# Editing a minibinder against a bacterial zinc finger/thioredoxin domain protein

The starting design is a 67-residue helical minibinder, and its target is a bacterial protein annotated as containing a putative zinc finger/thioredoxin domain. All structures and binding effects here are computed, and confirming them would take experiments.

Target sequence: MDVQCNACNKVIDIPDSKVPQAASFSFTCPYCRERVRVEASEPSASDQTPVPEPPKESERVVEETSPVVEPDAIPPGTDVALIMVSHAGWCQGAEDFFRKQGYYLVLPESVAIASRKLTLQHHDVILIQDDEACKPLWDIIHSWRGLDRRERNVICLIEDAVSLMAEEAFVRGVNACLALQDEERKEELLTSCLKEYESTRMPWRKAAESEAVES

Starting binder: STPKERLMRMNARYIIRRAARKGMTKEEAREEVYEKFERNGFDLEANPSDREALDRLIDEFLRDYRP

The two are predicted to dock like this:
């Protein structure tokens, strides 16, 4: 299908096979790099309802039973770390580490609460011990684009990895992966995650400054 | 080779080896590579040269693919 960019008026051809079966979607214009939203008119009427009432849940989640989750009262200028870790040694070590660094700690008691917190407020660091129950958290994190994603240092704790292996972080769509068996090195590894994140941000910030002040 | 090309090669290889360990078909492995690269900020539709380079790497690594 052909889509016209609002900013530069160029026509962009999106192959029909790449058009999502969604009511709307967005992409980055290849010419001007502006975000372009496309509203698909009719495709939402898919016939695929094999799942027996996935609780589409918009109804069921009307949820009289859901706890009220409010944003935290975070002091201005304070970095925020969300920690969702079930391994006791790693959890305590991470709390101690980030508290010593001056972070405000967000310690959700459940995936549901964590999901709401991720939606309601900004976190500079997000440390998650991965398991199958964490899928809703990853769905939120992987929905972030551009600055929303770049302003967050996402660290994943997993059982079967080499800590700080760049390929594993890439595959998982996170900034870093740490192995649970490396518990004795957690301060060293968390320090490395923070340093690596800052070094990644420095080059793009410098490039943006150069572009603005070209002389 | 450029740093970008080395990054693409390294990650495409890793993704495909990981797909093989999980028993994915060649087609599933190829889709995994596209998904992971797009999730990491590669806009393959907007950058045909990146898509072409990635396709060459995928074809190379799938040549002897053993799930």

The binder sits around the target's Phe170 and Val171. From helix 1, Asn11 and Ile15 meet Phe170, while Tyr14, Ile15 and Arg18 meet Val171. Met10 and Tyr14 rest on the target's Glu167, and Tyr14 hydrogen-bonds to its Glu168.

From helix 2 and the following loop, Phe37, Asn40 and Phe42 also touch Phe170. Lys36 lies against Val171, and Arg39 reaches the target's His142 and Gly173.

Each variant is compared with the working design, the best one so far.

## R51E

The binder's Arg51, in helix 3, has no lasting target contact. What does reversing its charge do?

Result: Predicted binding is stronger, and R51E joins the working design. Glu51 makes no steady contact either, but the pose shifts. The binder's Glu38 gains a salt bridge to Arg145, and Arg39 and Gly41 gain backbone hydrogen bonds to Arg149 and Arg150, respectively, while Arg39 leaves Gly173. A less positive binder may sit more comfortably beside these target arginines.

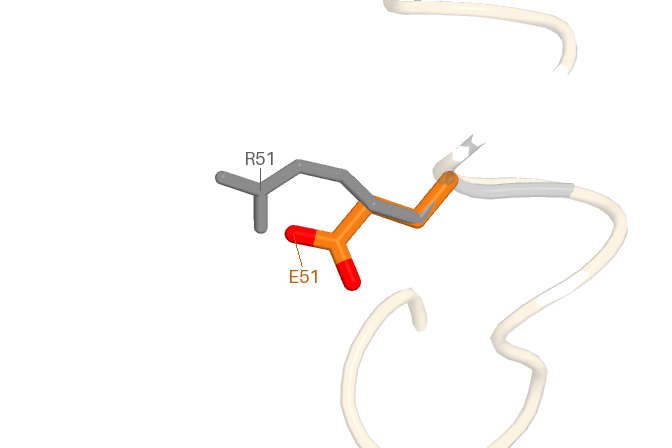
R51E with the old binder overlaid on the new pose, old side chain gray and new orange; target residues, blue in these close-ups, are too distant to appear. These views use one predicted model apiece and draw its polar contacts as dashes; the discussion ignores those that don't recur across predictions.

## A46R

Ala46, in the binder's loop after helix 2, makes no consistent target contact. Does a long, positive arginine change anything?

Result: Computed binding is about the same, so Ala46 stays. Arginine also finds no steady partner, which probably explains the indifference.

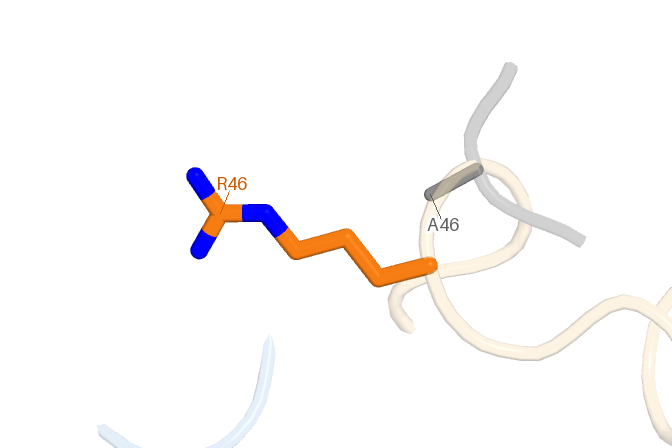
A46R, with no target residue near enough to draw.

## D43E

In the same loop, Asp43 grazes the target's Gly146. What happens when the acid is one carbon longer?

Result: Predicted affinity is much lower. Glu43 rests against Gly146 and forms a salt bridge with the target's Arg150, while the binder's Arg39 loses its backbone bond to Arg149. Aspartate may support a loop shape that matters more than the added charge pair.

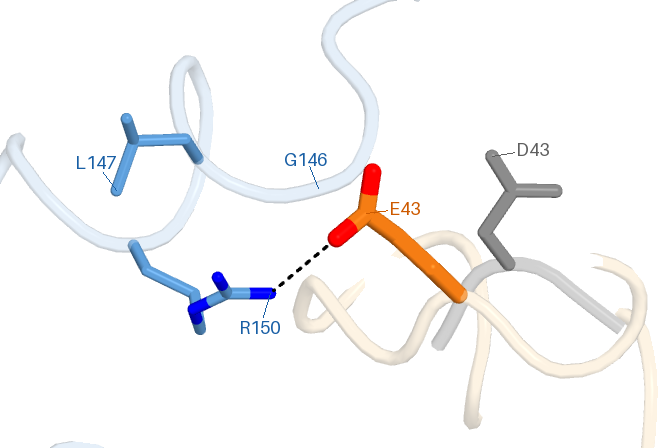
D43E beside the target's Gly146, Leu147 and Arg150.

## D43W

How does bulky tryptophan fare in place of Asp43 and its light touch on Gly146?

Result: This edit is expected to hurt. Trp43 has no stable contact, and the pose moves. The binder's Thr2 now meets the target's Glu211, and Pro3 meets Ala207 and Ser210, but the links to Arg145, Arg149 and Arg150 disappear. The new contacts apparently cannot replace them.

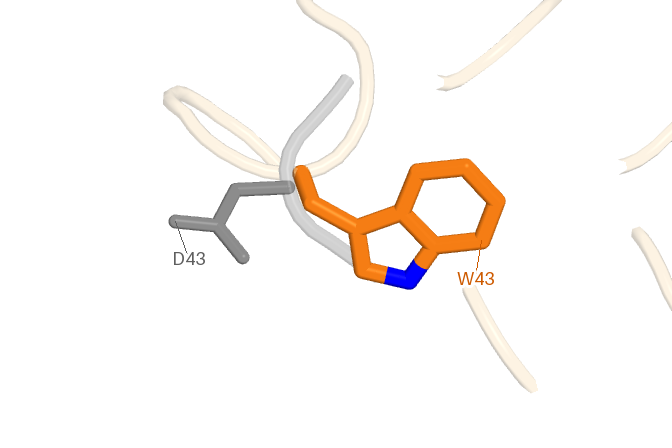
D43W with the old binder overlaid on the new pose and no target residue in range.

## R18Y

The binder's Arg18 lies against the target's Val171. What if an aromatic ring takes its place?

Result: Computed binding goes down sharply. Tyr18 does not maintain the contact, and the binder's Tyr14 loses its hydrogen bond to Glu168. Arginine's flexible chain may reach Val171 in a way a rigid ring cannot.

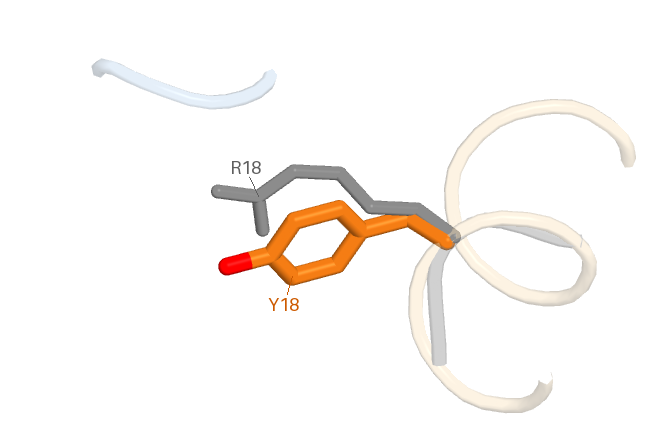
R18Y with the old binder overlaid on the new pose and no target residue close by.

## F42L

Phe42, in the binder's loop, presses against the target's Phe170. Does it matter whether this hydrophobic side chain is aromatic?

Result: The leucine variant is expected to be a weaker binder. Leu42 loses Phe170 and only brushes the target's Trp204, although the binder's Leu7 picks up Pro203. Leucine probably lacks the reach and flat face that suit Phe170.

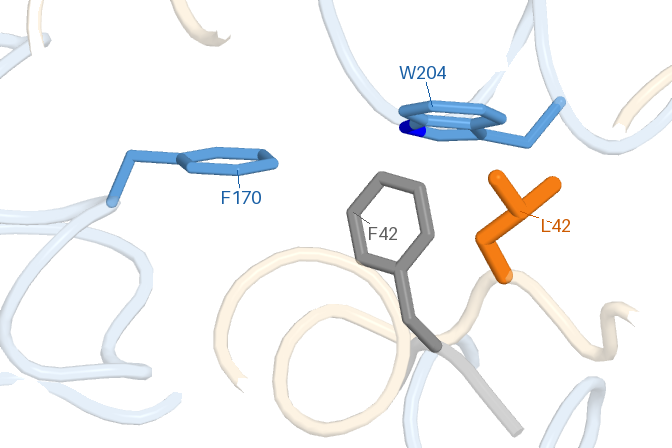
F42L with the target's Phe170 and Trp204.

## F37M

Phe37, in binder helix 2, also meets Phe170. How does flexible methionine compare?

Result: Predicted binding is far weaker. The variant cannot be placed reliably on the target, so its contacts are unknown. The ring may be needed both to cradle Phe170 and to brace the binder's helices.

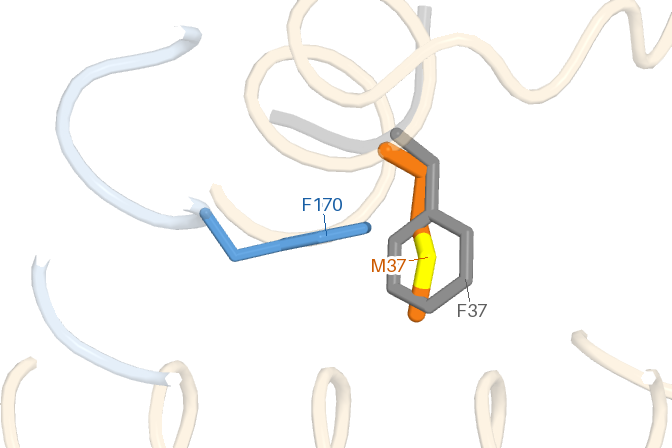
F37M overlaid on the earlier design's pose, with the target's Phe170.

## N11A

Asn11 touches the target's Phe170 from binder helix 1. What does trimming it to alanine do?

Result: Predicted affinity is lower. Ala11 still touches Phe170, so the contacts offer no clear explanation. The smaller side chain may simply cover less of the ring.

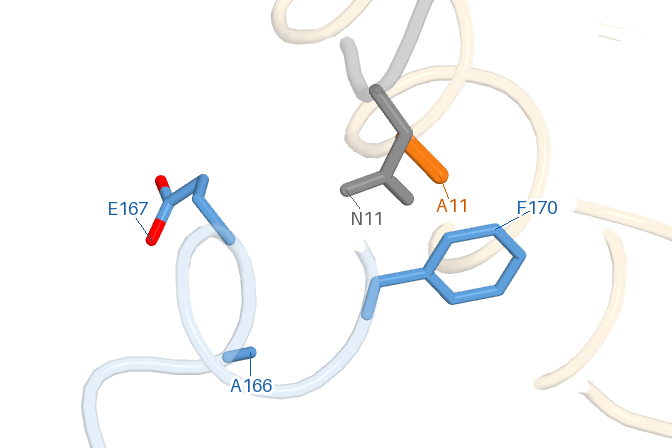
N11A near the target's Ala166, Glu167 and Phe170.

## I15F

One helical turn along, the binder's Ile15 also rests on Phe170. What follows from putting a larger, aromatic residue here?

Result: This edit is expected to hurt badly, and no trustworthy pose emerges. Phenylalanine may crowd a space that branched isoleucine fills neatly.

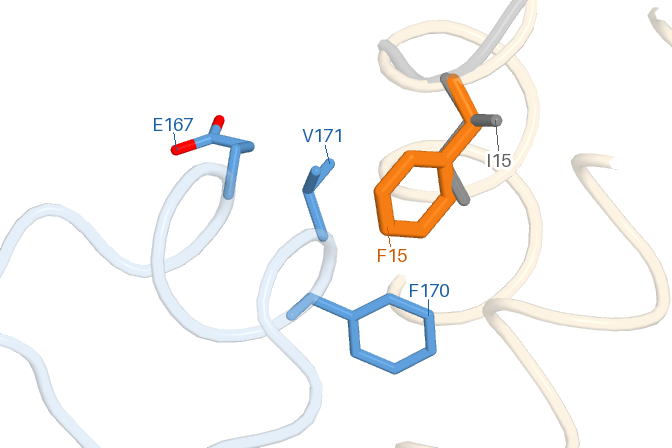
I15F overlaid on the earlier design's pose, with the target's Glu167, Phe170 and Val171.

## D43S

The binder's Asp43 only skims Gly146. What about serine, which is small and polar but uncharged?

Result: Computed binding goes down steeply. Ser43 holds no target contact, the pose shifts, and the binder's Glu38 loses its salt bridge to Arg145. With glutamate and tryptophan also falling short, aspartate's combination of short length and negative charge seems important, perhaps for organizing the loop.

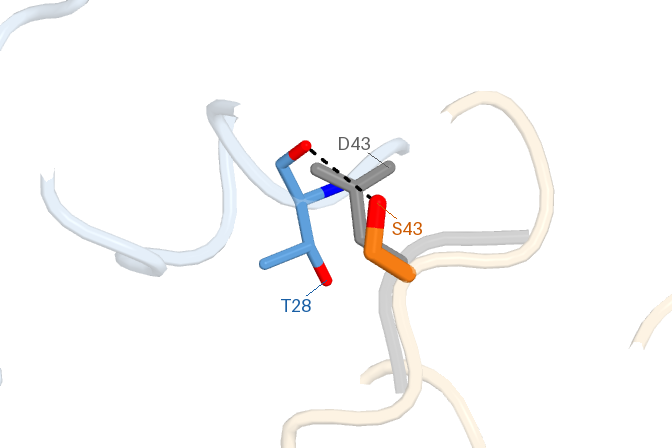
D43S with the old binder overlaid on the new pose, showing the target's Thr28.

## R39L

Arg39, in binder helix 2, lies against the target's His142 and hydrogen-bonds to it, besides making a backbone bond to Arg149. How does nonpolar leucine do here?

Result: Predicted affinity is higher, and R39L is carried forward alongside R51E. Leu39 gives up the hydrogen bond to His142 but nestles against both His142 and Gly173, keeping the backbone bond. The binder's Lys36 also gains a hydrogen bond to Val171's backbone. This spot seems to favor a compact hydrophobic group over a charge.

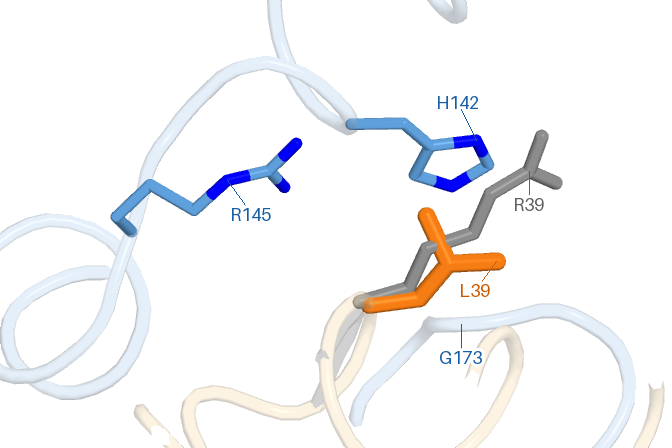
R39L among the target's His142, Arg145 and Gly173.

## Y14G

The binder's Tyr14 covers the target's Glu167, Glu168 and Val171 and hydrogen-bonds to Glu168. What happens with no side chain at all?

Result: Predicted binding is weaker. Gly14 only grazes Glu167, and the binder's Met10 loses its contact with that residue. Arg18 gains a salt bridge to Glu168, apparently too little to offset the missing ring. Glycine may also loosen the helix.

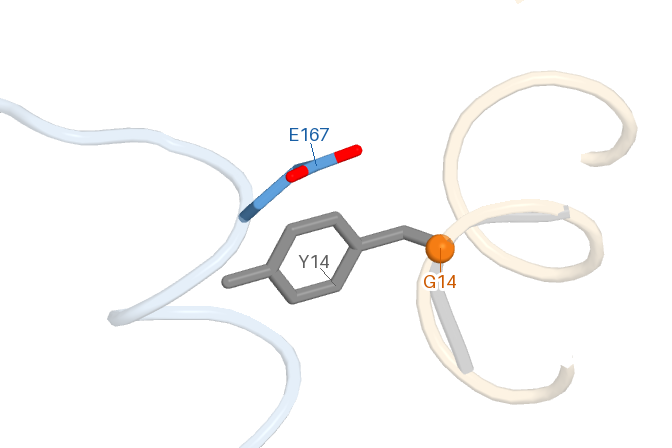
Y14G with the old binder overlaid on the new pose, showing the target's Glu167.

## N40I

The binder's Asn40 touches the target's Phe170 and hydrogen-bonds to its backbone. How does isoleucine, similar in size but nonpolar, compare?

Result: The variant is expected to be a much weaker binder, and it has no dependable pose. Isoleucine's side chain cannot make that hydrogen bond, which likely helps fix the binder's position.

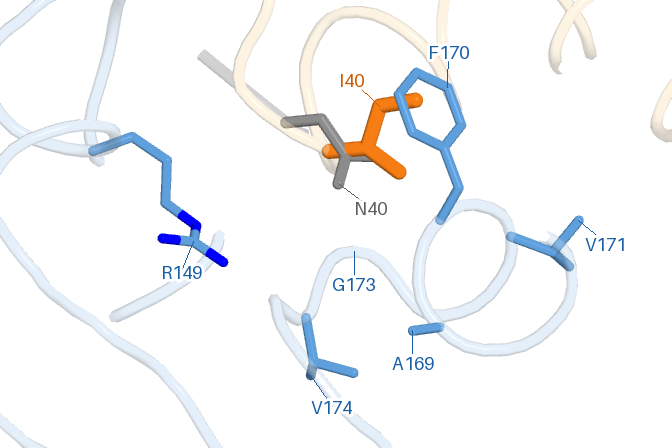
N40I overlaid on the earlier design's pose, with the target's Arg149, Ala169, Phe170, Val171, Gly173 and Val174.

## F42Y

The binder's Phe42 sits against Phe170. What does adding a hydroxyl to its ring do?

Result: Predicted affinity is essentially unchanged, and Phe42 stays. Tyr42 keeps Phe170 and also reaches the target's Trp204. Together with F42L, this suggests the aromatic ring is what counts.

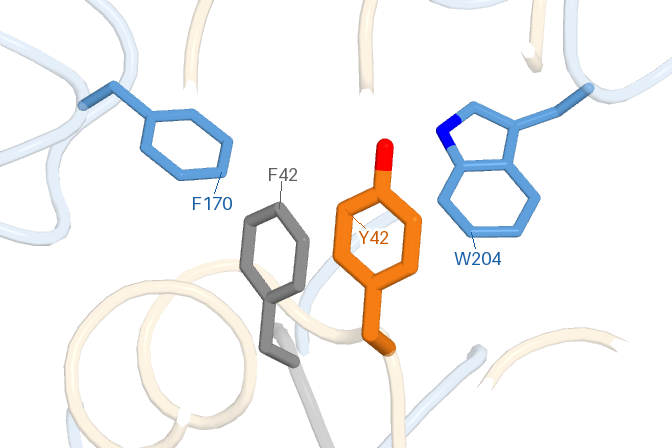
F42Y with the target's Phe170 and Trp204.

## L39E

The binder's Leu39 touches His142 and Gly173 and makes a backbone bond to Arg149. What does a negative charge do here?

Result: Computed binding goes down by a wide margin. Glu39 keeps His142 and the backbone bond but loses Gly173. Leucine outperforms both arginine and glutamate, perhaps because partly burying either charge is costly.

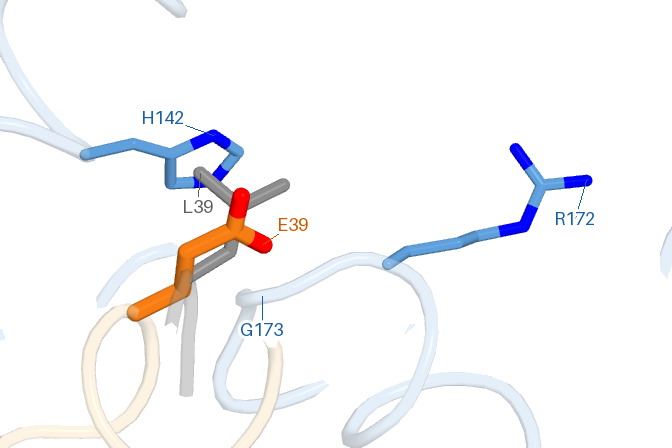
L39E beside the target's His142, Arg172 and Gly173.

## The final design: R51E+R39L

The best design overall carries R51E+R39L. Its predicted binding is far stronger than the starting design's, and its interface is modelled with confidence.

Final binder: STPKERLMRMNARYIIRRAARKGMTKEEAREEVYEKFELNGFDLEANPSDEEALDRLIDEFLRDYRP

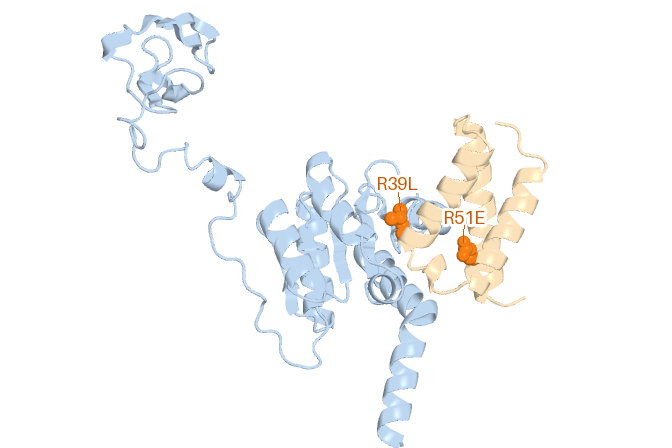
The final complex, with the target pale blue, the binder pale orange and the side chains changed by R51E+R39L as orange spheres.

## What this target wants

The predictions favor a close-fitting cradle for the target's Phe170: Phe37, an aromatic ring at binder position 42, Ile15, Asn11, and Asn40 with its hydrogen bond to the target backbone. Alongside it, they favor Tyr14 over the target's Glu167 and Glu168, and Arg18 against Val171.

Toward the target's His142 and Gly173, nonpolar leucine is preferred at binder position 39, with backbone bonds from positions 39 and 41 to Arg149 and Arg150. Asp43 and Glu51 are favored despite little or no direct contact, while position 46 tolerates arginine.

The computed results argue against charge at 39, extra bulk at 15, a nonpolar residue at 40, tyrosine at 18, shrinking 11 or 14, and removing the rings at 37 or 42. They also caution against judging an edit by one new contact, since a gained salt bridge can accompany weaker predicted binding.